# Mutating a nanobody against a DksA C4-type domain-containing protein

Target, a DksA C4-type domain-containing protein from the unclassified Parcubacteria group: MELSIVTEILGLLQRGQVEQALGHVSMAVSGLALAGPTRHEIAATARGRCQLGSFGTCDDCGKSISTSRLAKTNLAARFCTLCSKQK

Starting nanobody binder, numbered sequentially like the target: QVQLVESGGRLVQTGGSLRLSCAASGDTFSIKNMGWFRQAPGKEREFVAAIRWSDGTTYYADSVAGRFTISRDNAKNTVALQMNSLKPEDTAIYYCAALARTSGGDNRFYWGQGTQVTVSS

This is the structural model for those sequences.
């Protein structure tokens, strides 16, 4: 997934535009060359994290997840690089 | 580049139906998906529906599921939103949106100018 799409979603959330960010997540994931069930799971997880305010934040340490890592994982990353390696 | 033009917005009564249309032009070969967002007065723009270009898979916001149907014209670069059982809370400017790849290889969101839908009680 392109870095510019991830940056746009994060910018929307930073400005408090959660509903628009949810829509951008849904459209961005629906365009992926992945199986339908996989796309559904990725979108549901990312949207849920947007609603809870945890999207882009590591579940273990609370630091930001890099935009590069969010892009490489198609928005699915829940942990920063350091915490991910400790799993 | 992709240009999107919405049409069909008008005043309708509660319980009525309306069909919106969006025509895509420009580099329409690179479209990944198209959809609809809406913005009511004093509210943020919110997702309504999307359709995946390659296989026609549809996605709906919970607030419109079962009442709205998104479709595409296979012979044209057009998407439509059939809106049934309209409520006053559906009053908004409806924006067509597309996710498309440019010639530079980057996917981007493209937006139309919007079309007004007003649902009276």
């Amino acid at each position: 997934m392109e870095l510019s799409i991830v940056t746009e979603i994060l910018g929307l959330l930073q400005r408090g535009q959660v509903e628009q960010a949810l829509g951008h997540v849904s459209m961005a994931v629906s365009g992926l060359a992945l199986a339908g069930p996989t796309r559904h799971e990725i979108a549901a997880t990312a949207r849920g994290r947007c609603q809870l305010g945890s999207f882009g934040t590591c579940d273990d340490c609370g630091k930001s997840i890099s935009t590069s890592r969010l892009a490489k994982t198609n928005l699915a990353a829940r942990f920063c690089t350091l915490c991910s390696k400790q799993k | 580049q992709v240009q999107l033009v919405e049409s069909g917005g008008r005043l309708v009564q509660t319980g009525g139906s309306l069909r919106l249309s969006c025509a895509a032009s420009g580099d329409t070969f690179s479209i990944k998906n198209m959809g609809w967002f809406r913005q009511a007065p004093g509210k943020e723009r919110e997702f309504v529906a999307a359709i995946r270009w390659s296989d026609g898979t549809t996605y709906y916001a919970d607030s419109v599921a079962g009442r709205f149907t998104i479709s595409r014209d296979n012979a044209k670069n057009t998407v439509a939103l059939q809106m049934n059982s309209l409520k006053p809370e559906d009053t908004a400017i409806y924006y067509c949106a597309a996710l498309a790849r440019t010639s530079g290889g980057d996917n981007r969101f493209y937006w139309g100018q919007g079309t007004q839908v007003t649902v009276s009680s």

All structures and binding effects here are computed, not measured.

## p.Asp55Glu + p.Leu99Asn

In the binder, Asp55 (CDR2) grazes target Arg39, and Leu99 (CDR3) grazes target Ile5, Met27 and Ala28. Would these mutations change predicted binding?

Yes, they strengthen it, and this variant becomes the running best. Glu55 forms a salt bridge with target Arg39, probably thanks to its longer reach, while Asn99 hydrogen-bonds to the target backbone at Met27 and Ala28. Either could explain the gain.

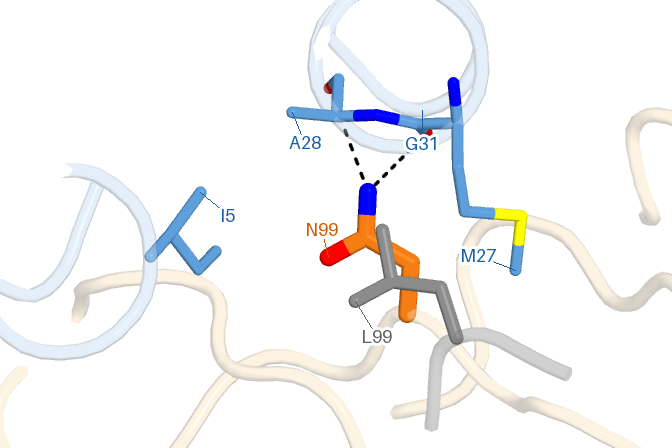
Position 99 changes from Leu (gray) to Asn (orange) beside target Ile5, Met27, Ala28 and Gly31 (blue). Here and below, any dashes link polar atoms that lie close in one sampled model; only those that persist from model to model count as bonds in the text.

## p.Glu55Ser + p.Thr57Ser + p.Gly104Ser + p.Phe109Val

Glu55 holds that salt bridge, Thr57 and Gly104 lack steady contacts, and Phe109 (CDR3) lies against target Ile5, His24, Met27 and Ala28. Is this step an improvement or a regression in predicted binding?

A large regression, with no reliable placement on the target. Losing both a charge pair and hydrophobic bulk may be responsible.

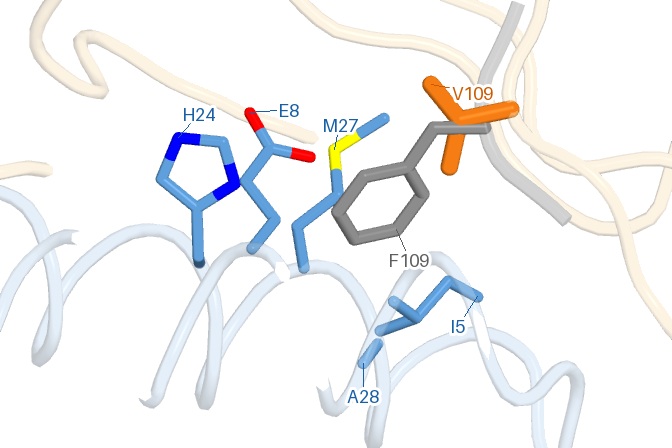
p.Phe109Val near target Ile5, His24, Met27 and Ala28.

## p.Ala98Leu + p.Arg108Tyr

In CDR3, Ala98 brushes target Met27 and Arg108 rests on target Glu2. Would this variant be a stronger or weaker candidate?

Much weaker, the prediction suggests, and its position is uncertain. Leucine may crowd the interface, and tyrosine removes a positive charge beside an acid.

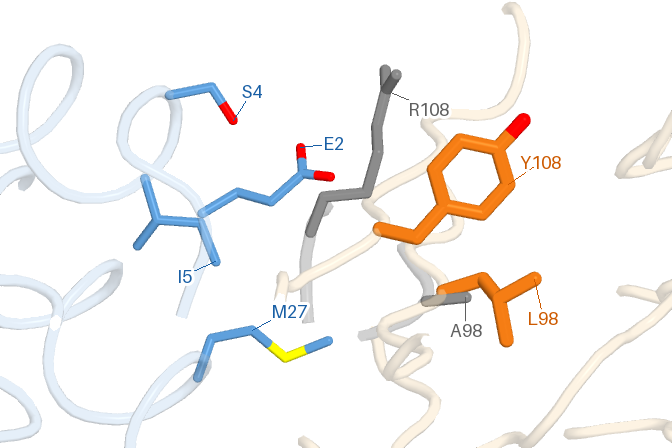
p.Arg108Tyr and p.Ala98Leu, overlaid on the earlier pose, near target Glu2 and Met27.

## p.Asn33Gly + p.Thr102Asp

Asn33 (CDR1) hydrogen-bonds to target Ser30 and the Met27 backbone, and Thr102 (CDR3) to target Glu2. Do these mutations improve predicted affinity?

No, it is far poorer. Gly33 only skims target Met27 and Ser30, and Asp102 puts negative charge near target Glu2. Lost hydrogen bonds and repulsion plausibly both contribute.

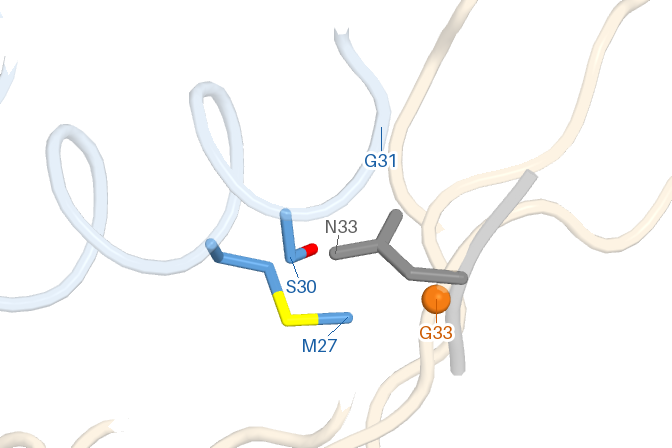
p.Asn33Gly near target Met27, Ser30 and Gly31.

## p.Tyr59His + p.Ala98Asn + p.Asp106Ser + p.Phe109His

Tyr59 (CDR2) touches target Ser30 and hydrogen-bonds to target Arg39, while Asp106 (CDR3) meets target Met1 and Glu2. Ala98 and Phe109 border target Met27. Is this set tolerated without loss of predicted affinity?

No, much is lost, and no dependable complex emerges. Polar replacements at 98 and 109 may suit the methionine poorly.

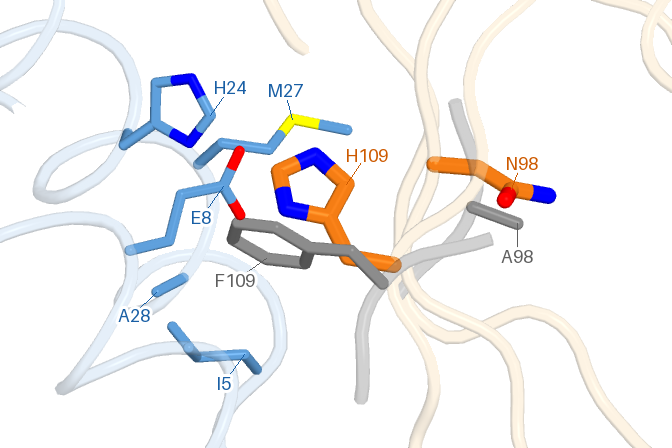
p.Phe109His and p.Ala98Asn near target Ile5, His24 and Met27.

## p.Met34Leu + p.Arg52Lys + p.Asn99Leu + p.Phe109Glu

Met34 (CDR1) grazes target Met27, and Arg52 (CDR2) hydrogen-bonds to the target backbone at Ser30 and Leu32. Asn99 and Phe109 both engage target Met27 and Ala28. Would this variant bind any differently?

Yes, far more weakly in the model, with no clear docking position. Leu99 cannot make asparagine's side-chain bonds, and Glu109 would bring charge to a largely hydrophobic patch.

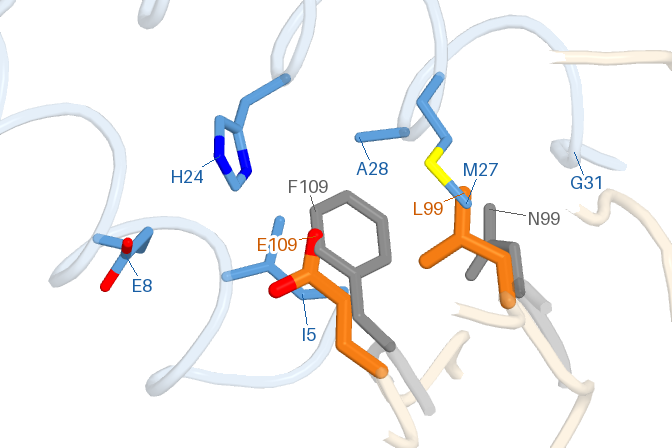
p.Phe109Glu and p.Asn99Leu near target Ile5, Met27 and Ala28.

## p.Asn33Ser

Asn33 touches target Met27 and Gly31, bonding to the Met27 backbone and to Ser30. Does serine bring an improvement or a regression?

A predicted improvement, giving a new running best. Ser33 gives up the backbone bond but still hydrogen-bonds to target Ser30 and now nestles against it. Framework Phe47 also reaches target Ser26. A small polar side chain apparently fits this helix more comfortably.

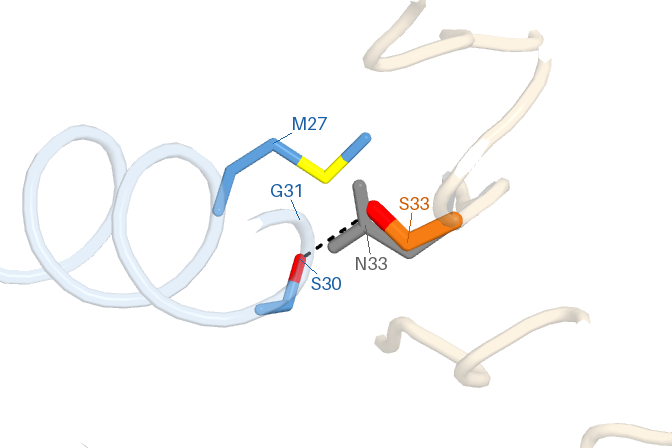
p.Asn33Ser near target Met27, Ser30 and Gly31.

## p.Lys32Arg + p.Ala50His + p.Arg108Lys + p.Phe109Ile

Lys32 (CDR1) touches target Gly31, and Ala50 (CDR2) scarcely reaches target Met27 and Ser30. Arg108 rests on target Glu2, and Phe109 covers target Ile5, His24, Met27 and Ala28. Is this a stronger or weaker candidate?

Stronger, by prediction, so all four mutations enter the running best. Arg32 and Lys108 keep their predecessors' contacts, and Ile109 retains target Ile5 and Met27. His50 lies against target Ser26, Met27 and Ser30, perhaps filling a gap, though its effect is not isolated. Binder Tyr59 shifts to target Ser26, losing its bond to Arg39.

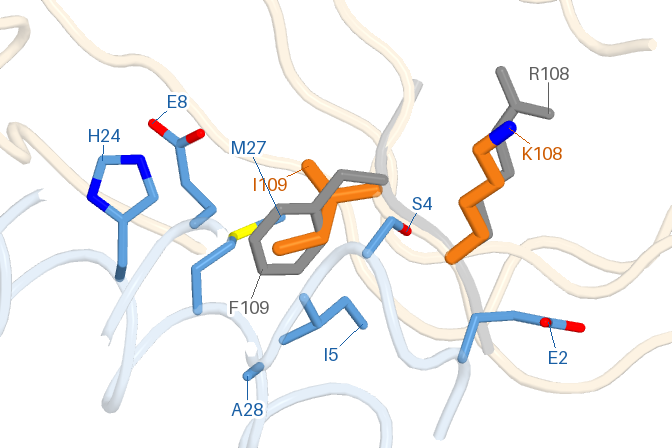
p.Phe109Ile and p.Arg108Lys near target Glu2, Ile5, His24 and Met27.

## p.Arg32Lys + p.Arg52Tyr + p.Glu55Phe + p.Asp106Glu

Arg32 touches target Gly31, Arg52 bonds to the target backbone, and Glu55 pairs with target Arg39. Asp106 now hydrogen-bonds with target Met1 and Glu2. Does this step raise predicted affinity?

No, it falls sharply, and the binder's placement becomes doubtful. The aromatic rings probably cannot replace CDR2's polar contacts.

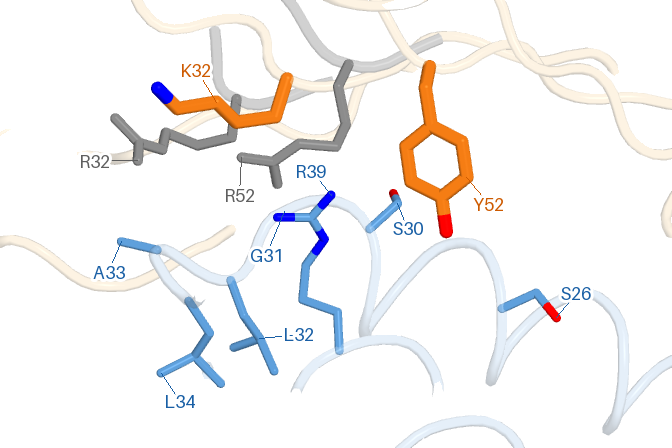
p.Arg52Tyr and p.Arg32Lys near target Ser30, Gly31, Leu32 and Arg39.

## p.Ser33Pro + p.Gly35Asn + p.Tyr59Trp + p.Ile109Leu

Ser33 bonds to target Ser30, Gly35 (CDR1) skims target Met27, Tyr59 touches target Ser26, and Ile109 meets target Ile5 and Met27. Are these mutations tolerated?

No, predicted affinity drops steeply, without a trustworthy complex. Proline lacks serine's hydroxyl, and added bulk at 35 or 59 may not fit.

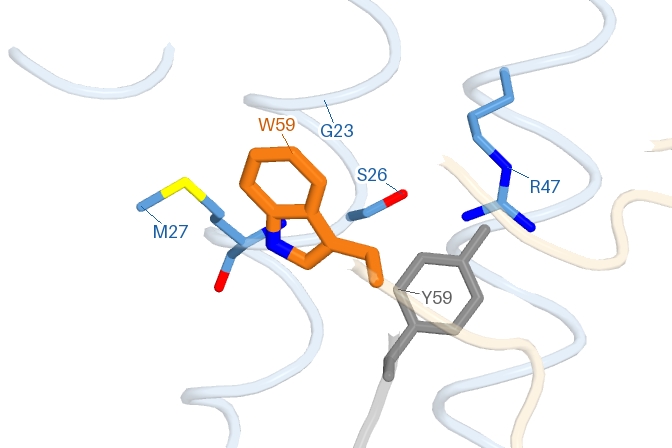
p.Tyr59Trp near target Gly23, Ser26, Met27 and Arg47.

## p.Ser33Leu + p.Gly35Tyr + p.Gly105Ala + p.Asp106Asn

Ser33 and Gly35 face target Ser30 and Met27, respectively. In CDR3, Gly105 grazes target Glu2 and Asp106 bonds to the target's N-terminus. Would these replacements alter binding?

Yes, it is predicted to be much weaker, with no settled orientation. Large CDR1 side chains may hold the target helix away.

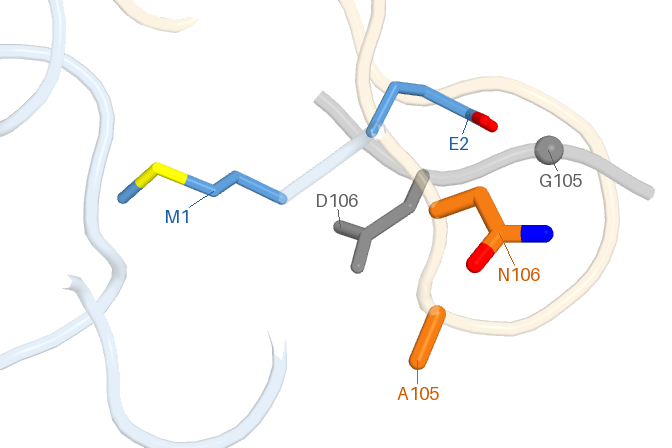
p.Asp106Asn and p.Gly105Ala, overlaid on the earlier pose, near target Met1 and Glu2.

## p.Arg32Lys + p.Ser33Asn + p.His50Ala + p.Lys108Arg

Arg32, Ser33 and His50 together cover target Ser26, Met27, Ser30 and Gly31, while Lys108 touches target Glu2. Is restoring the starting residues an improvement or a regression?

A large predicted regression. Asn33 regains its bond to the target Met27 backbone and Arg108 forms a salt bridge with target Glu2, but Ala50 only brushes target Met27. Close fit along the helix may matter more than extra polar bonds.

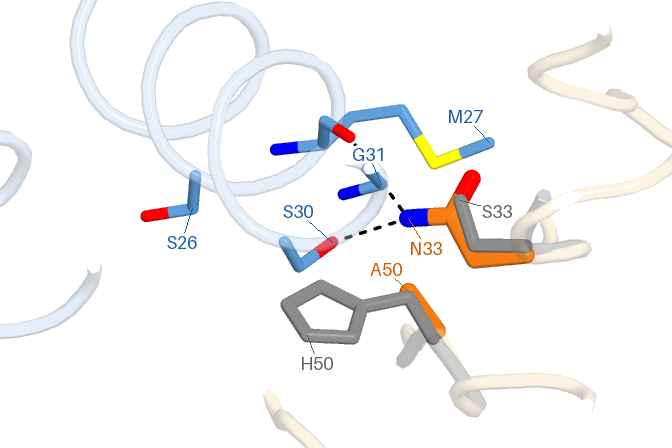
p.Ser33Asn and p.His50Ala near target Ser26, Met27, Ser30 and Gly31.

## p.Gly35Asp + p.Glu55Ile + p.Gly105Asp + p.Asp106Ser

Gly35 and Gly105 lightly touch target Met27 and Glu2, respectively. Glu55 pairs with target Arg39, and Asp106 bonds to target Met1 and Glu2. Would this candidate be stronger or weaker?

Far weaker, it seems from the model, which cannot place it reliably. Ile55 cannot form the salt bridge, and the new acids would face a methionine and another acid.

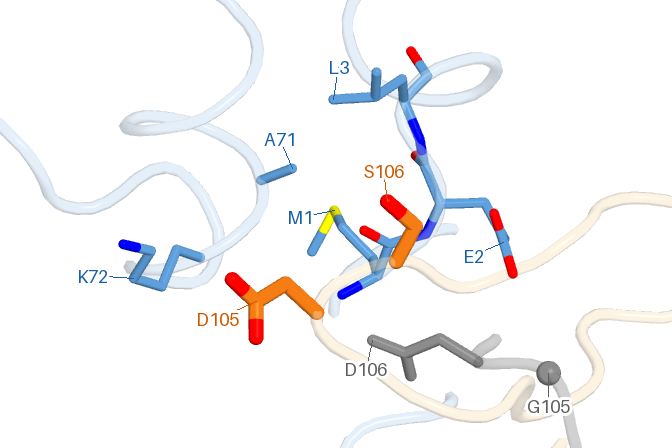
p.Gly105Asp and p.Asp106Ser, overlaid on the earlier pose, near target Met1 and Glu2.

## p.Asp106Ile + p.Asn107His

Both CDR3 residues touch target Met1 and bond to target Glu2 through their backbones. Asp106 also bonds to the target backbone at Met1, and Asn107 at Gly31. Does this pair improve predicted affinity?

No, it is poorer. His107 keeps its bonds and adds target Leu32. Ile106 stays against target Met1 and Glu2 without hydrogen bonds, and binder Ile109 loses target Met27. The loop may sit less well.

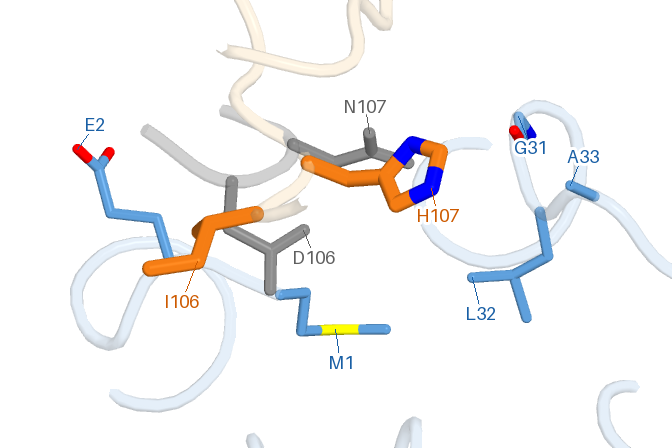
p.Asn107His and p.Asp106Ile near target Met1, Glu2, Gly31 and Leu32.

## p.Arg52Glu

Arg52 bonds to the target backbone at Ser30 and Leu32 but lies against the like-charged target Arg39. Is reversing its charge tolerated?

No, predicted affinity falls greatly. Glu52 gains a salt bridge with target Arg39 and a hydrogen bond to target His40, yet loses both backbone bonds. Arginine can donate to backbone carbonyls and glutamate cannot, which likely outweighs the better charge match.

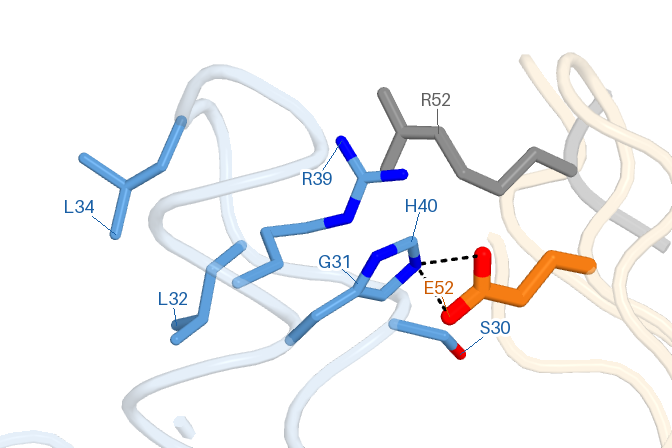
p.Arg52Glu near target Ser30, Leu32, Arg39 and His40.

## p.Ala98Val + p.Asp106Tyr

Ala98 grazes target Met27, and Asp106 hydrogen-bonds with target Met1 and Glu2. Would this variant bind differently from the running best?

No, essentially the same in the prediction, so the running best stays. Val98 remains peripheral, Tyr106 touches both target residues without hydrogen bonds, and binder Lys108 gains a salt bridge with target Glu2. Asp106's bonds thus appear replaceable, and their loss alone may not explain the Ile106 and His107 result.

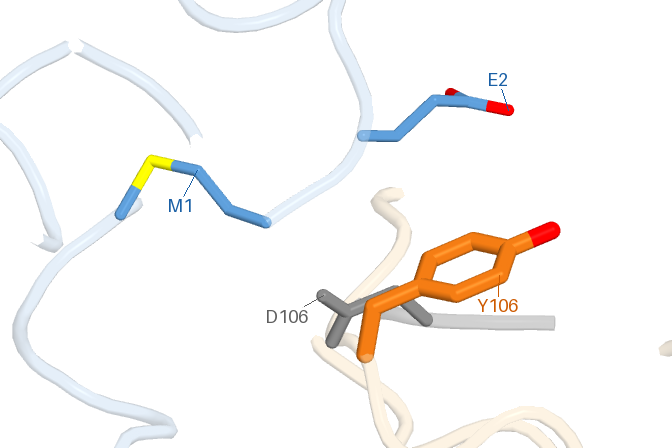
p.Asp106Tyr near target Met1 and Glu2.

## p.Arg32Leu + p.Ser33Arg + p.His50Ala + p.Asp106Arg

Arg32, Ser33 and His50 line the target from Ser26 to Gly31, and Asp106 meets its N-terminus. Is this step an improvement or a regression?

A severe predicted regression, leaving the binding geometry unresolved. Arg33 may be too large, while Ala50 would give up histidine's packing.

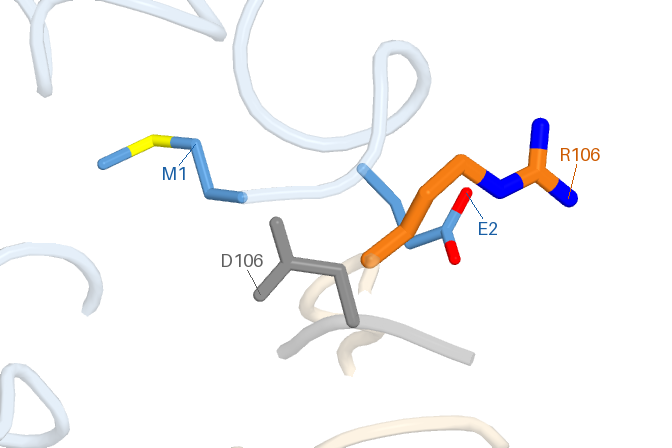
p.Asp106Arg, overlaid on the earlier pose, near target Met1 and Glu2.

## p.Asn99Arg + p.Lys108Arg

Asn99 bonds to the target backbone at Met27 and Ala28, and Lys108 touches target Glu2. Do two arginines make a stronger or weaker candidate?

A much weaker one, as modelled, with no convincing complex. Earlier designs dock with Arg108, so bulky Arg99 is the likelier cause.

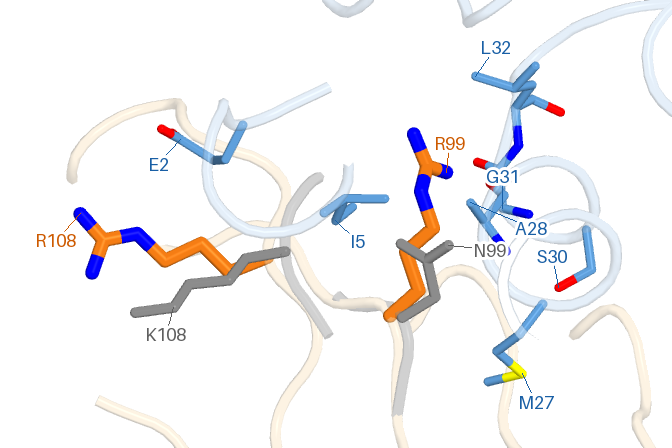
p.Asn99Arg and p.Lys108Arg, overlaid on the earlier pose, near target Glu2, Met27 and Ala28.

## What this target wants from a binder

The overall best carries p.Lys32Arg + p.Asn33Ser + p.Ala50His + p.Asp55Glu + p.Leu99Asn + p.Arg108Lys + p.Phe109Ile. It has a confidently modelled interface and far better predicted binding than the start.

Its sequence: QVQLVESGGRLVQTGGSLRLSCAASGDTFSIRSMGWFRQAPGKEREFVAHIRWSEGTTYYADSVAGRFTISRDNAKNTVALQMNSLKPEDTAIYYCAANARTSGGDNKIYWGQGTQVTVSS

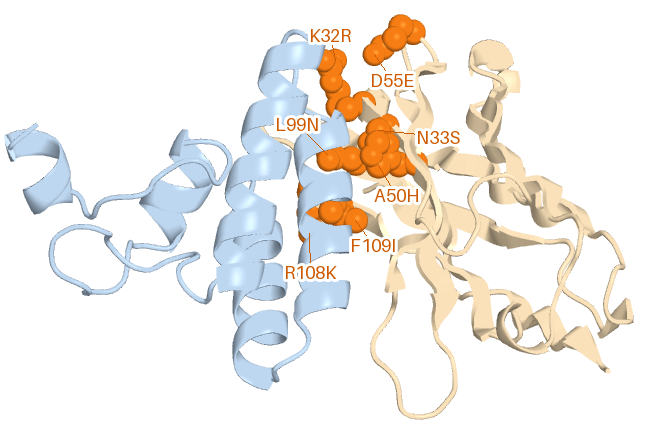
The final complex, with the target pale blue, the binder pale orange and mutated side chains as orange spheres.

The predictions favor close fit to the target helix around Met27 and Ser30: a small hydroxyl at binder position 33, histidine at 50, a compact hydrogen-bonding residue at 99, and a hydrophobe at 109 that also reaches target Ile5. Framework Phe37 and Phe47 lie on that helix too, and Glu44 pairs with target Arg15, though none of these is varied.

They also favor binder Arg52 bonding to the target backbone, an acid at 55 for target Arg39, and CDR3 residues 106 to 108 running along target Met1 and Glu2, with some latitude at 106. Only the preferences at 33 and 52 rest on single mutations.

The predictions argue against an acid at 52 and, less directly, against bulk at 33, 35 or 99, polar residues at 109, and new acids near target Glu2.